How does a binder grip a surface where opposite charges lie among oily side chains? The site on this target, a cytochrome c oxidase subunit 6B2-like protein from Syrphini, is mostly helical. It offers the aromatic rings of Tyr37, Phe38 and Phe60, the positive charges of Lys57 and Lys58, and the negative charges of Asp74 and Glu77. Any polar group that a partner covers gives up water and needs something in return.

The target sequence is: MPKKKEPVEIKLGSVPKDPRFPSQNQTRYCYESYCDYFRCMKKLEVGQDQESCNYFKKAFTVMCPNDWISKWNDQREAGTFPGRI

The starting nanobody is: QVQLVETGGGLVQTGGSLRLSCKASGRLKKNYIIGWFRQAPGKERDFVAKIDMVTYERTYADSVKGRFTISRDNASNMVYLLMNNLKPEDTAVYYCAAADSSDDDYELVSDYGYWGQGTQVTVSS

Modelled complex:
Amino acid sequence: MPKKKEPVEIKLGSVPKDPRFPSQNQTRYCYESYCDYFRCMKKLEVGQDQESCNYFKKAFTVMCPNDWISKWNDQREAGTFPGRI
Amino acid sequence: QVQLVETGGGLVQTGGSLRLSCKASGRLKKNYIIGWFRQAPGKERDFVAKIDMVTYERTYADSVKGRFTISRDNASNMVYLLMNNLKPEDTAVYYCAAADSSDDDYELVSDYGYWGQGTQVTVSS
């Protein structure tokens, strides 16, 4: 669905805790958004709108410390990143 | 204010190599892009390469893919353009540019708000 980059709506009752506020959940949400961005970008076809992937980029850019992003980027370039991307 | 300074231009023979450097200083947002453009005499400024400083993703113009490599050094806030297998048609003034937004492709001159003064690259036969 290229026309709409839906933010994840976290409904009360289906998610026991908003992952963006507790520090441990925020860390997981940061990491998951980072991985989701690169998985999304890998799946794009030529001519596809990358705007839906940019939702994940905005999320991890806000949620992740710069040092973590830098380290993960270095790991991706070295082929040692542990995440599924 | 953001300042960009290019260095490393010069004269090189066909088939040779050259590395350009771009030093960015001043206040850039976390989300910024560094791009390289070039302008041959009588032509418009054309996209060469860019790097996203948040994700380290790189993009190259088709005419330079496989020959040019953009890289970065976070410690010195430097971006490099390594140019291999140079051809006479690579002769141009090369410009480093910066944009402090993360939402576009950033392959157009109009996408960049900050520019260096340029460095001449001349490739002789």

Residues are numbered sequentially along each chain, not by an antibody scheme. Every structure and outcome here is a computer model's prediction, and none is a laboratory measurement. Each candidate is made from the working design, the best so far, and compared with it.

What happens with N31Q in CDR1 and R58K in CDR2? The candidate ranks about level, so the working design stays. The longer Gln31 rests against target Thr61, which Asn31 only grazed, while Lys58 gives up the salt bridge that the binder's Arg58 made with target Glu77. A gain and a loss may be cancelling.

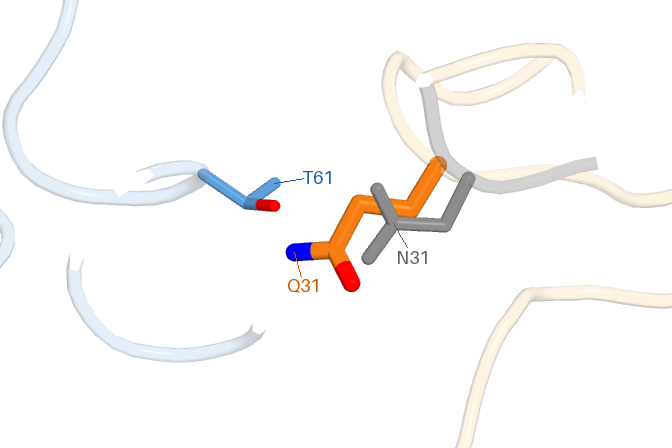
N31Q beside target Thr61, with the old side chain gray, the new one orange and target residues blue. Each close-up shows one of several predicted models, with close polar atoms joined by dashes; the text follows the consensus of the predictions, so the two can differ.

Does I33A, trimming a CDR1 side chain, make a difference? It is predicted to improve binding and joins the working design. Neither residue holds a steady contact with the target. Elsewhere, binder Val54 gains packing against target Lys57, and binder Lys30 loses packing against target Asn66. Perhaps the loops settle differently, but the contacts offer no clear explanation.

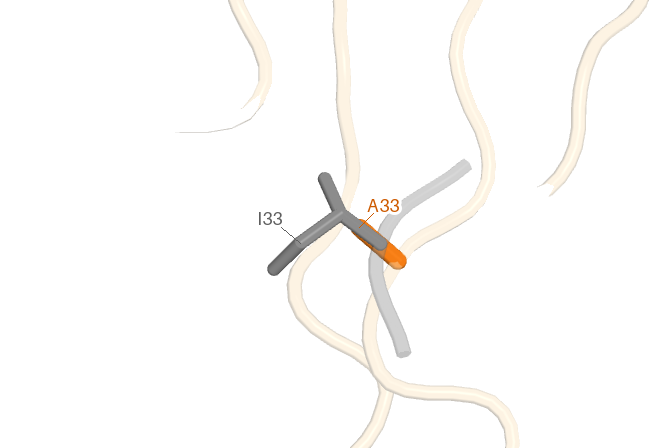
I33A, with no target residue near enough to draw.

What about T55W and E57W in CDR2? This pair ranks far lower. Binder Thr55 nestled against target Tyr37, Phe38 and Lys57, its backbone hydrogen-bonded to Arg76, while binder Glu57 hydrogen-bonded to Tyr37. The nanobody now docks differently, with Trp55 reaching target Phe60, Ile69 and Asn73, and Trp57 lying against Gln50, Glu51 and Asn54. The large rings probably cannot fit the original arrangement.

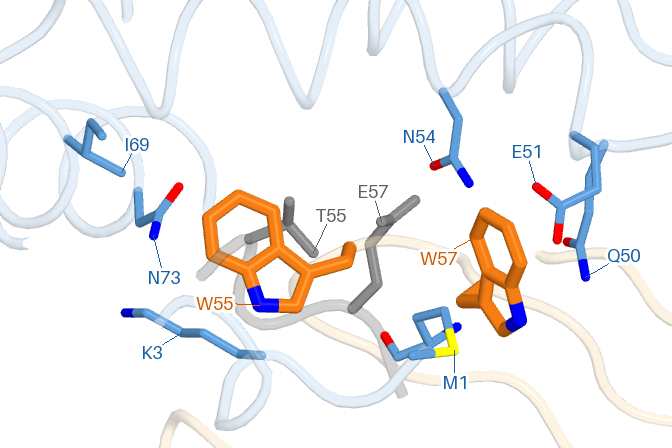
T55W and E57W, with target residues including Gln50, Glu51, Asn54, Ile69 and Asn73.

How does D105R, a charge reversal in CDR3, fare? Predicted binding is essentially unchanged, and it is not kept. Neither side chain engages the target steadily, so the charge seems to count for little in this setting.

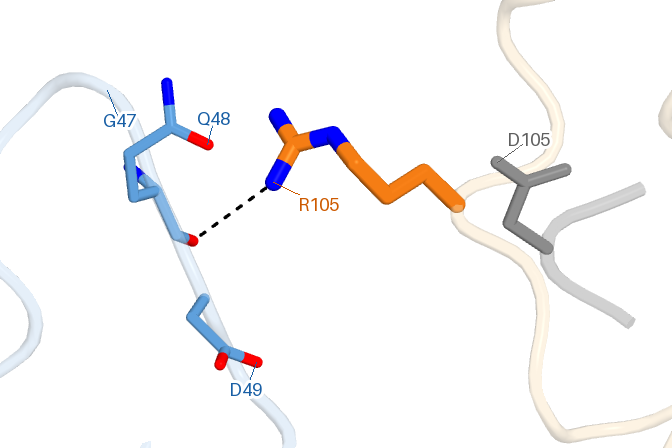
D105R near target Gly47, Gln48 and Asp49.

And E57P with R58T? The ranking falls steeply, and the model cannot place the nanobody reliably. Proline cannot reproduce binder Glu57's hydrogen bond to target Tyr37, and it constrains the backbone. Threonine has no charge to replace binder Arg58's pairing with target Glu77. Either could be responsible.

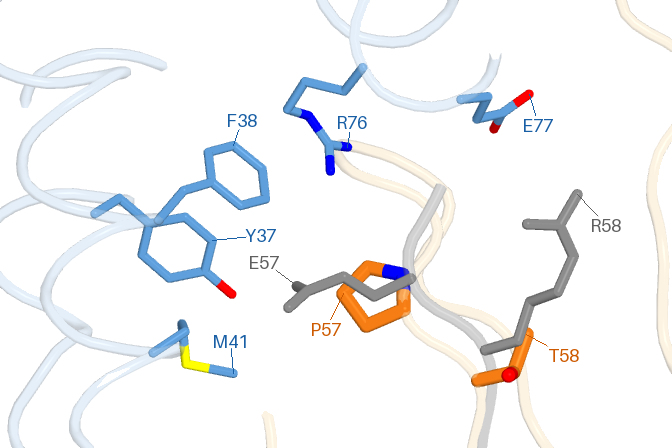
E57P and R58T, with target Tyr37, Phe38, Met41, Arg76 and Glu77.

What follows from D52G, Y56K, E57Q and R58F together? They are predicted to impair binding severely, leaving no dependable docking. The changes remove the binder's charges that paired with target Lys57 and Glu77, along with the tyrosine that hydrogen-bonded to target Ser70, and alter the partner of target Tyr37. No single change can be blamed.

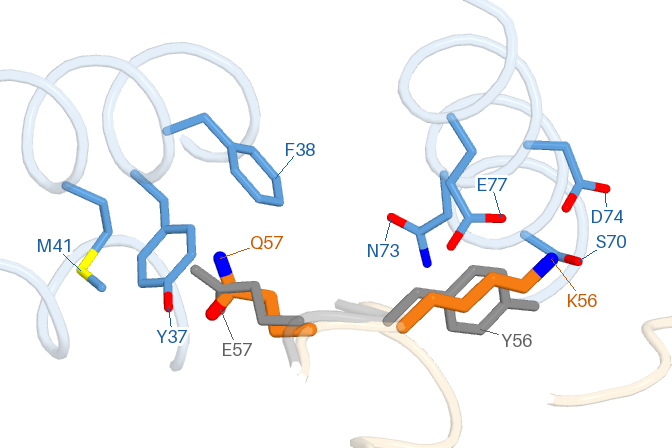
E57Q and Y56K laid onto the earlier pose, with target residues including Tyr37, Phe38, Ser70 and Glu77.

Now take K30R and V54L: where do they land? About even, and the working design stands. Binder Arg30 keeps lysine's hydrogen bond to target Asn66 and adds bonds to the backbone of Thr61 and Cys64. Binder Leu54 keeps valine's contacts and reaches target Ile69. CDR3 also gains hydrogen bonds, though binder Thr55 slips off target Lys57. Added contacts need not raise the rank.

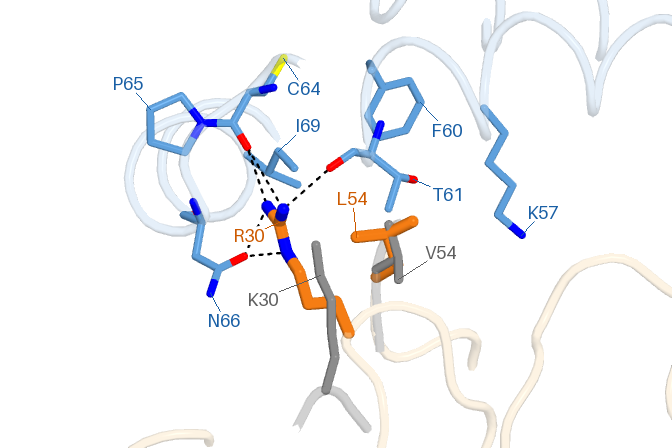
V54L and K30R, with target residues including Phe60, Thr61, Cys64, Asn66 and Ile69.

What do K30L, D52V, V54I and T55I do? This more hydrophobic candidate ranks far lower, with no trustworthy placement. Its side chains cannot make binder Lys30's hydrogen bond to target Asn66 or binder Asp52's salt bridge to target Lys57, and positions 54 and 55 both grow. Lost polar pairing and crowding are both plausible causes.

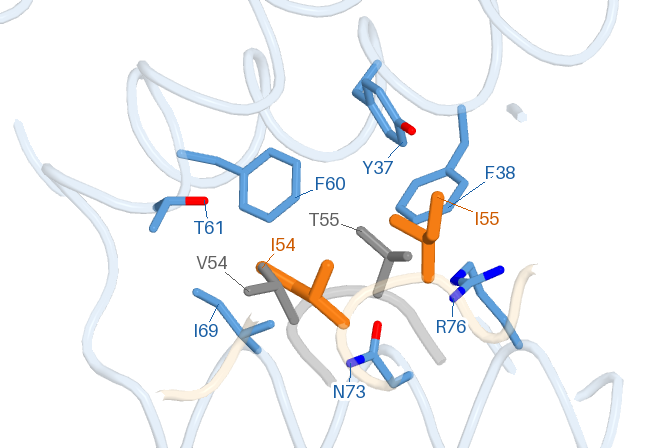
T55I and V54I, with target residues including Tyr37, Phe38, Phe60 and Arg76.

How about K30E, V54R, R58K and D103N? The set is predicted to impair binding. Binder Arg54 keeps the backbone hydrogen bond to target Asn73 but loses valine's packing against Lys57 and Phe60. Binder Glu30 only brushes target Asn66, and the binder's new Lys58 and Asn103 hold nothing steadily. Binder Asp104 also comes close to target Glu51, a like charge. Several small losses may add up.

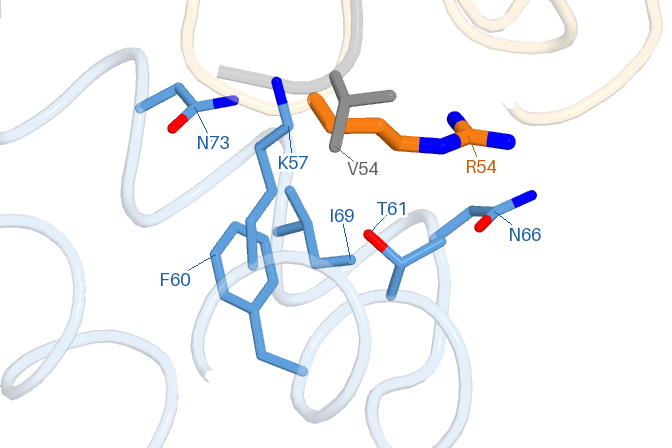
V54R, with target residues including Lys57, Phe60 and Asn73.

What does D52K do alone? It ranks far lower, and the model finds no convincing docking. Binder Asp52 formed a salt bridge with target Lys57, and the change would put positive against positive. That pairing probably helps anchor CDR2, consistent with both earlier candidates that removed it.

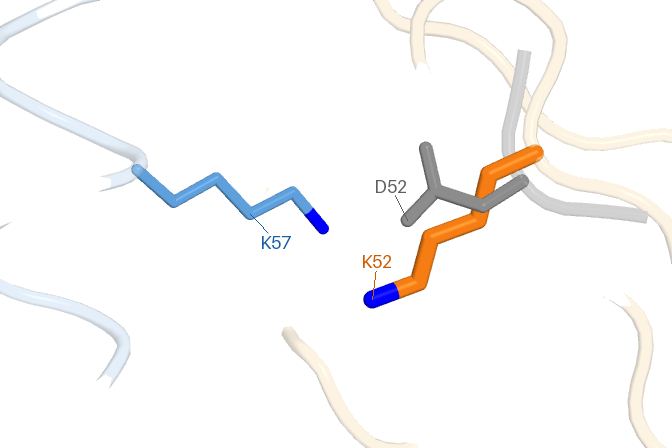
D52K laid onto the earlier pose, beside target Lys57.

And T55Q alone? It too is predicted to impair binding greatly, with the nanobody's position left uncertain. Threonine is compact and branched, with a methyl group suited to the rings of target Tyr37 and Phe38. Glutamine's longer, polar side chain probably fits that space poorly.

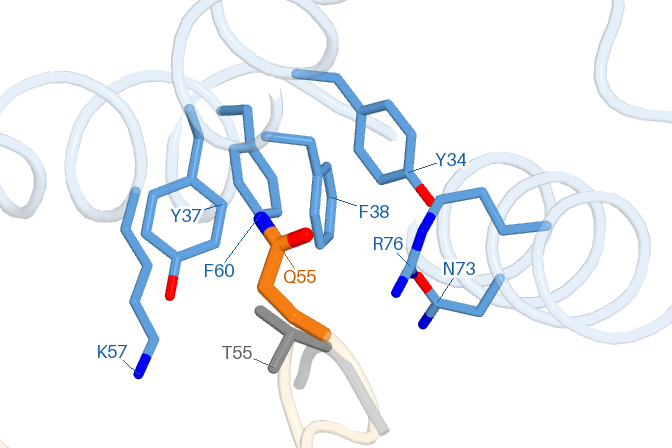
T55Q laid onto the earlier pose, with target residues including Tyr37, Phe38, Phe60 and Arg76.

What comes of Y56R, S102F, D103R and D105R? The candidate ranks higher and becomes the working design. Binder Arg56 keeps tyrosine's contacts with target Ser70 and Asn73 and adds salt bridges to Asp74 and Glu77, although the binder's framework Arg72 loses its bridge to Asp74. Binder Phe102 lies against target Lys57 and Lys58, whose carbon chains can cushion a ring, where serine made no steady contact. Binder Arg105 now hydrogen-bonds to target Gln50, while Arg103 merely grazes target Asn54. The credit cannot be divided, though D105R alone made little difference earlier.

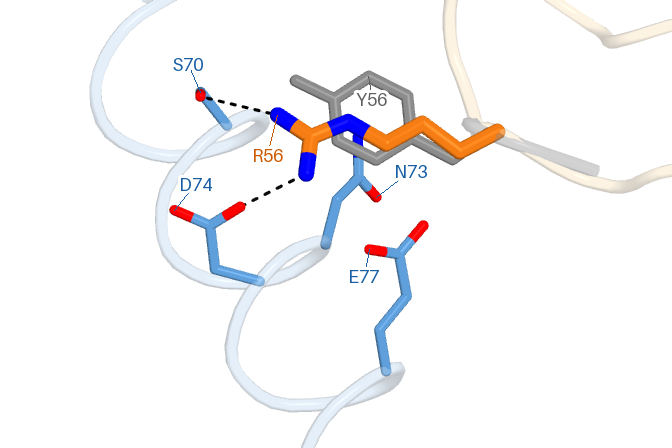
Y56R, with target Ser70, Asn73, Asp74 and Glu77.

Where do V54I and D100S lead? They are predicted to improve binding, and both are carried forward. Like valine, binder Ile54 sits against target Phe60 with its backbone bonded to Asn73. Binder position 100 has no steady contact before or after. Isoleucine may fill the space better, but the unchanged contacts leave the gain unexplained.

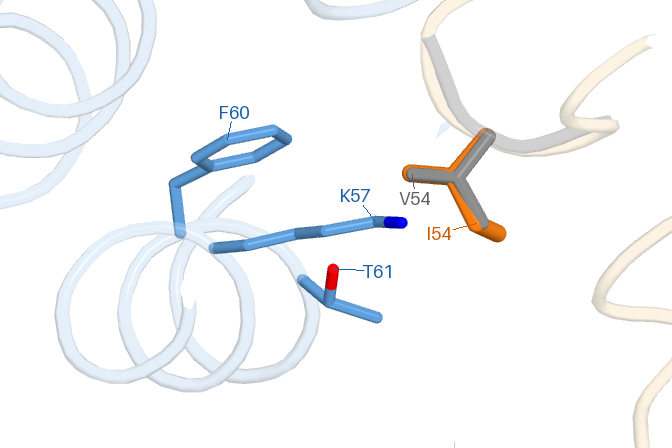
V54I, with target Lys57, Phe60 and Thr61.

What of T55N, F102Y, R103V and D104F? They rank far lower. Binder Tyr102 adds hydrogen bonds, Val103 makes only glancing contact, and Phe104 spreads across the target from Tyr37 to Lys57, replacing aspartate's hydrogen bonds to Gln50 and Asn54. Yet binder Asn55 loses threonine's packing against target Tyr37 and Phe38, and binder Ile54 leaves target Phe60. The CDR3 gains apparently cannot make up for a loosened CDR2.

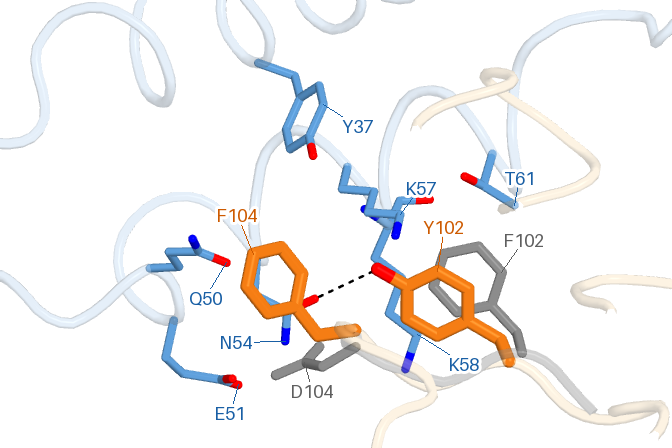
D104F and F102Y, with the old binder laid onto the new pose and target residues including Tyr37, Gln50, Asn54, Lys57 and Lys58.

How do T55V and F102M compare? They are predicted to impair binding sharply. Binder Val55 keeps threonine's contacts and adds target Phe60, and binder Met102 touches the same residues as phenylalanine. However, binder Glu57 stops packing against target Tyr37 and Phe38, and binder Arg105 against target Gln50. The missing hydroxyl or the missing ring may matter, but this pair cannot tell us which.

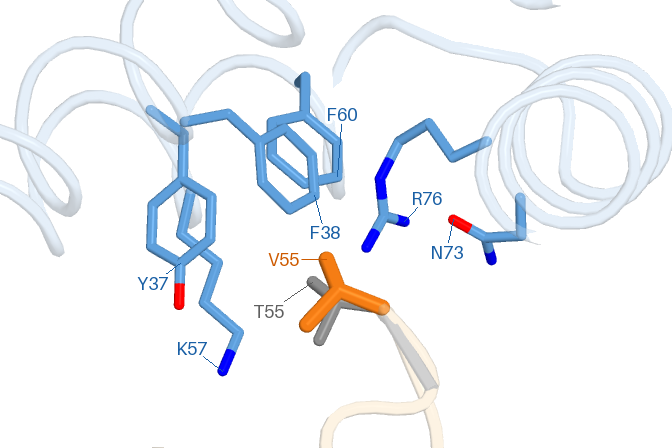
T55V, with target residues including Tyr37, Phe38, Phe60 and Arg76.

Do R58K and E107L shift anything? The ranking hardly moves, and neither is kept. By now binder Arg58 only skims target Glu77, which pairs with binder Arg56, so lysine probably has little to lose. Binder position 107 makes no steady contact either way.

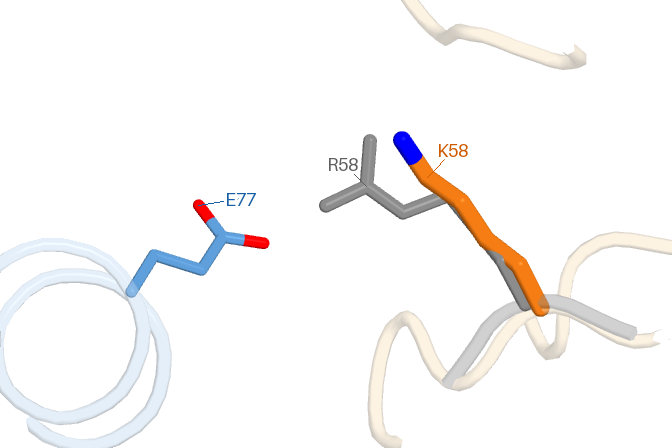
R58K near target Glu77.

What happens under I54V, R58G, R103N and D104E? The candidate ranks far lower. Binder Val54 keeps isoleucine's contacts, and positions 58 and 103 had little contact to lose. The longer Glu104 forfeits aspartate's hydrogen bonds to target Gln50 and Asn54 and sits near Glu51 as well as Asp49, while binder Arg105 lets go of target Gln48 and Gln50. Repulsion may unsettle CDR3, and glycine may loosen CDR2.

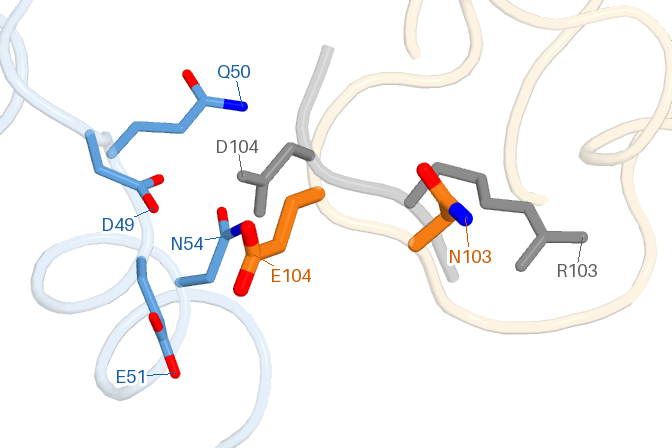
D104E and R103N, with target Asp49, Gln50, Glu51 and Asn54.

And T55S with R58I? A large loss of binding is predicted. Lacking threonine's methyl group, binder Ser55 still meets target Phe38 but no longer Tyr37. Binder Ile58 loses arginine's faint touch on target Glu77, and binder Arg105 loses its bond to the backbone of target Gln48. Position 55 is again a suspect, though it does not change alone.

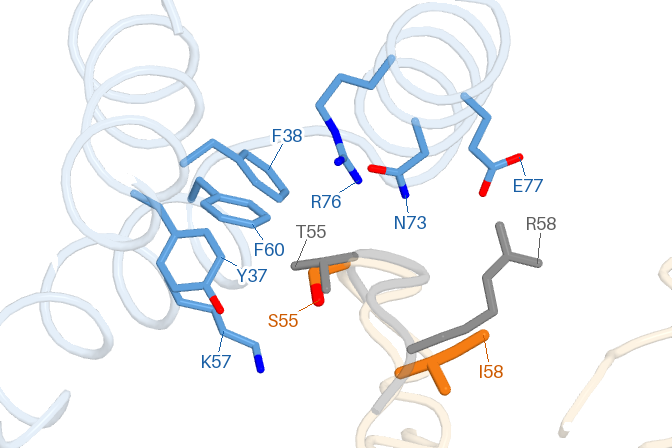
T55S and R58I, with target residues including Tyr37, Phe38, Arg76 and Glu77.

What about L28I, I54V, F102L and R105N? This set ranks far lower. Binder position 28 stays off the target, and Val54 keeps the same partners. Binder Leu102 holds target Lys57 and Lys58 but loses Asn54. Binder Asn105 gives up arginine's hold on target Gln48 and Gln50, and binder Asp104 nears target Glu51. A weaker CDR3 grip is a plausible cause.

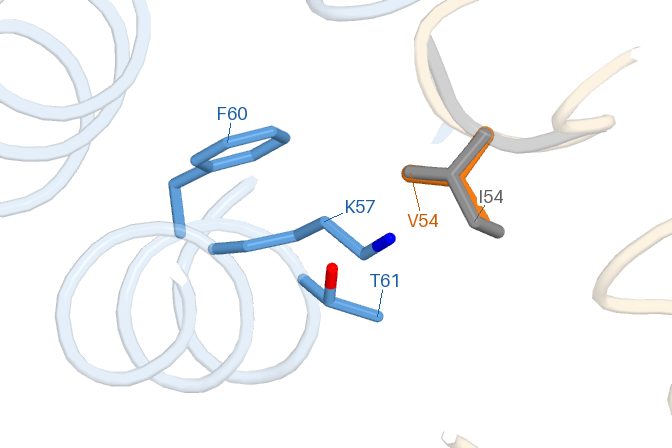
I54V, with target Lys57, Phe60 and Thr61.

The best design overall therefore carries I33A, V54I, Y56R, D100S, S102F, D103R and D105R. It ranks far higher than the start, with moderate confidence in its predicted interface.

Its sequence is: QVQLVETGGGLVQTGGSLRLSCKASGRLKKNYAIGWFRQAPGKERDFVAKIDMITRERTYADSVKGRFTISRDNASNMVYLLMNNLKPEDTAVYYCAAASSFRDRYELVSDYGYWGQGTQVTVSS

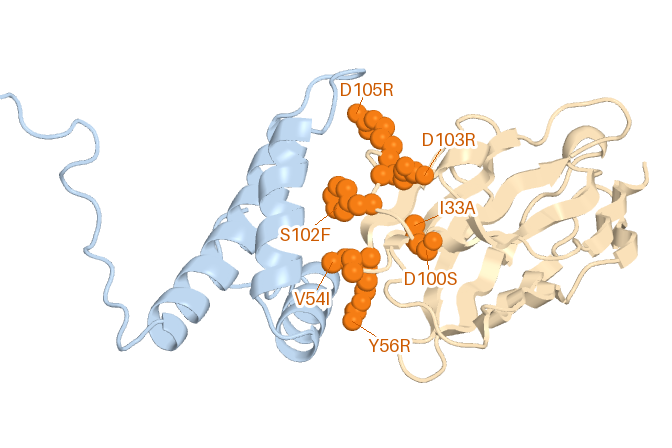
The final complex, with the target pale blue, the binder pale orange and side chains that differ from the start as orange spheres.

So what does this target want? The predictions favor an interface built on the binder's CDR2: an acidic Asp52 facing target Lys57, a branched hydrophobic residue at 54 against target Phe60, and Thr55 with Glu57 against target Tyr37 and Phe38. They also favor, as a group, Arg56 reaching target Asp74 and Glu77, Phe102 across the target's lysines, and Arg105 at target Gln48 and Gln50. The short Asp104 supplies hydrogen bonds despite lying near target Asp49.

They argue against a positive charge at binder position 52 and against replacing Thr55, since every candidate that does so ranks far lower. More tentatively, they discourage arginine at 54, bulk or proline at 57, and pushing negative charge toward target Glu51.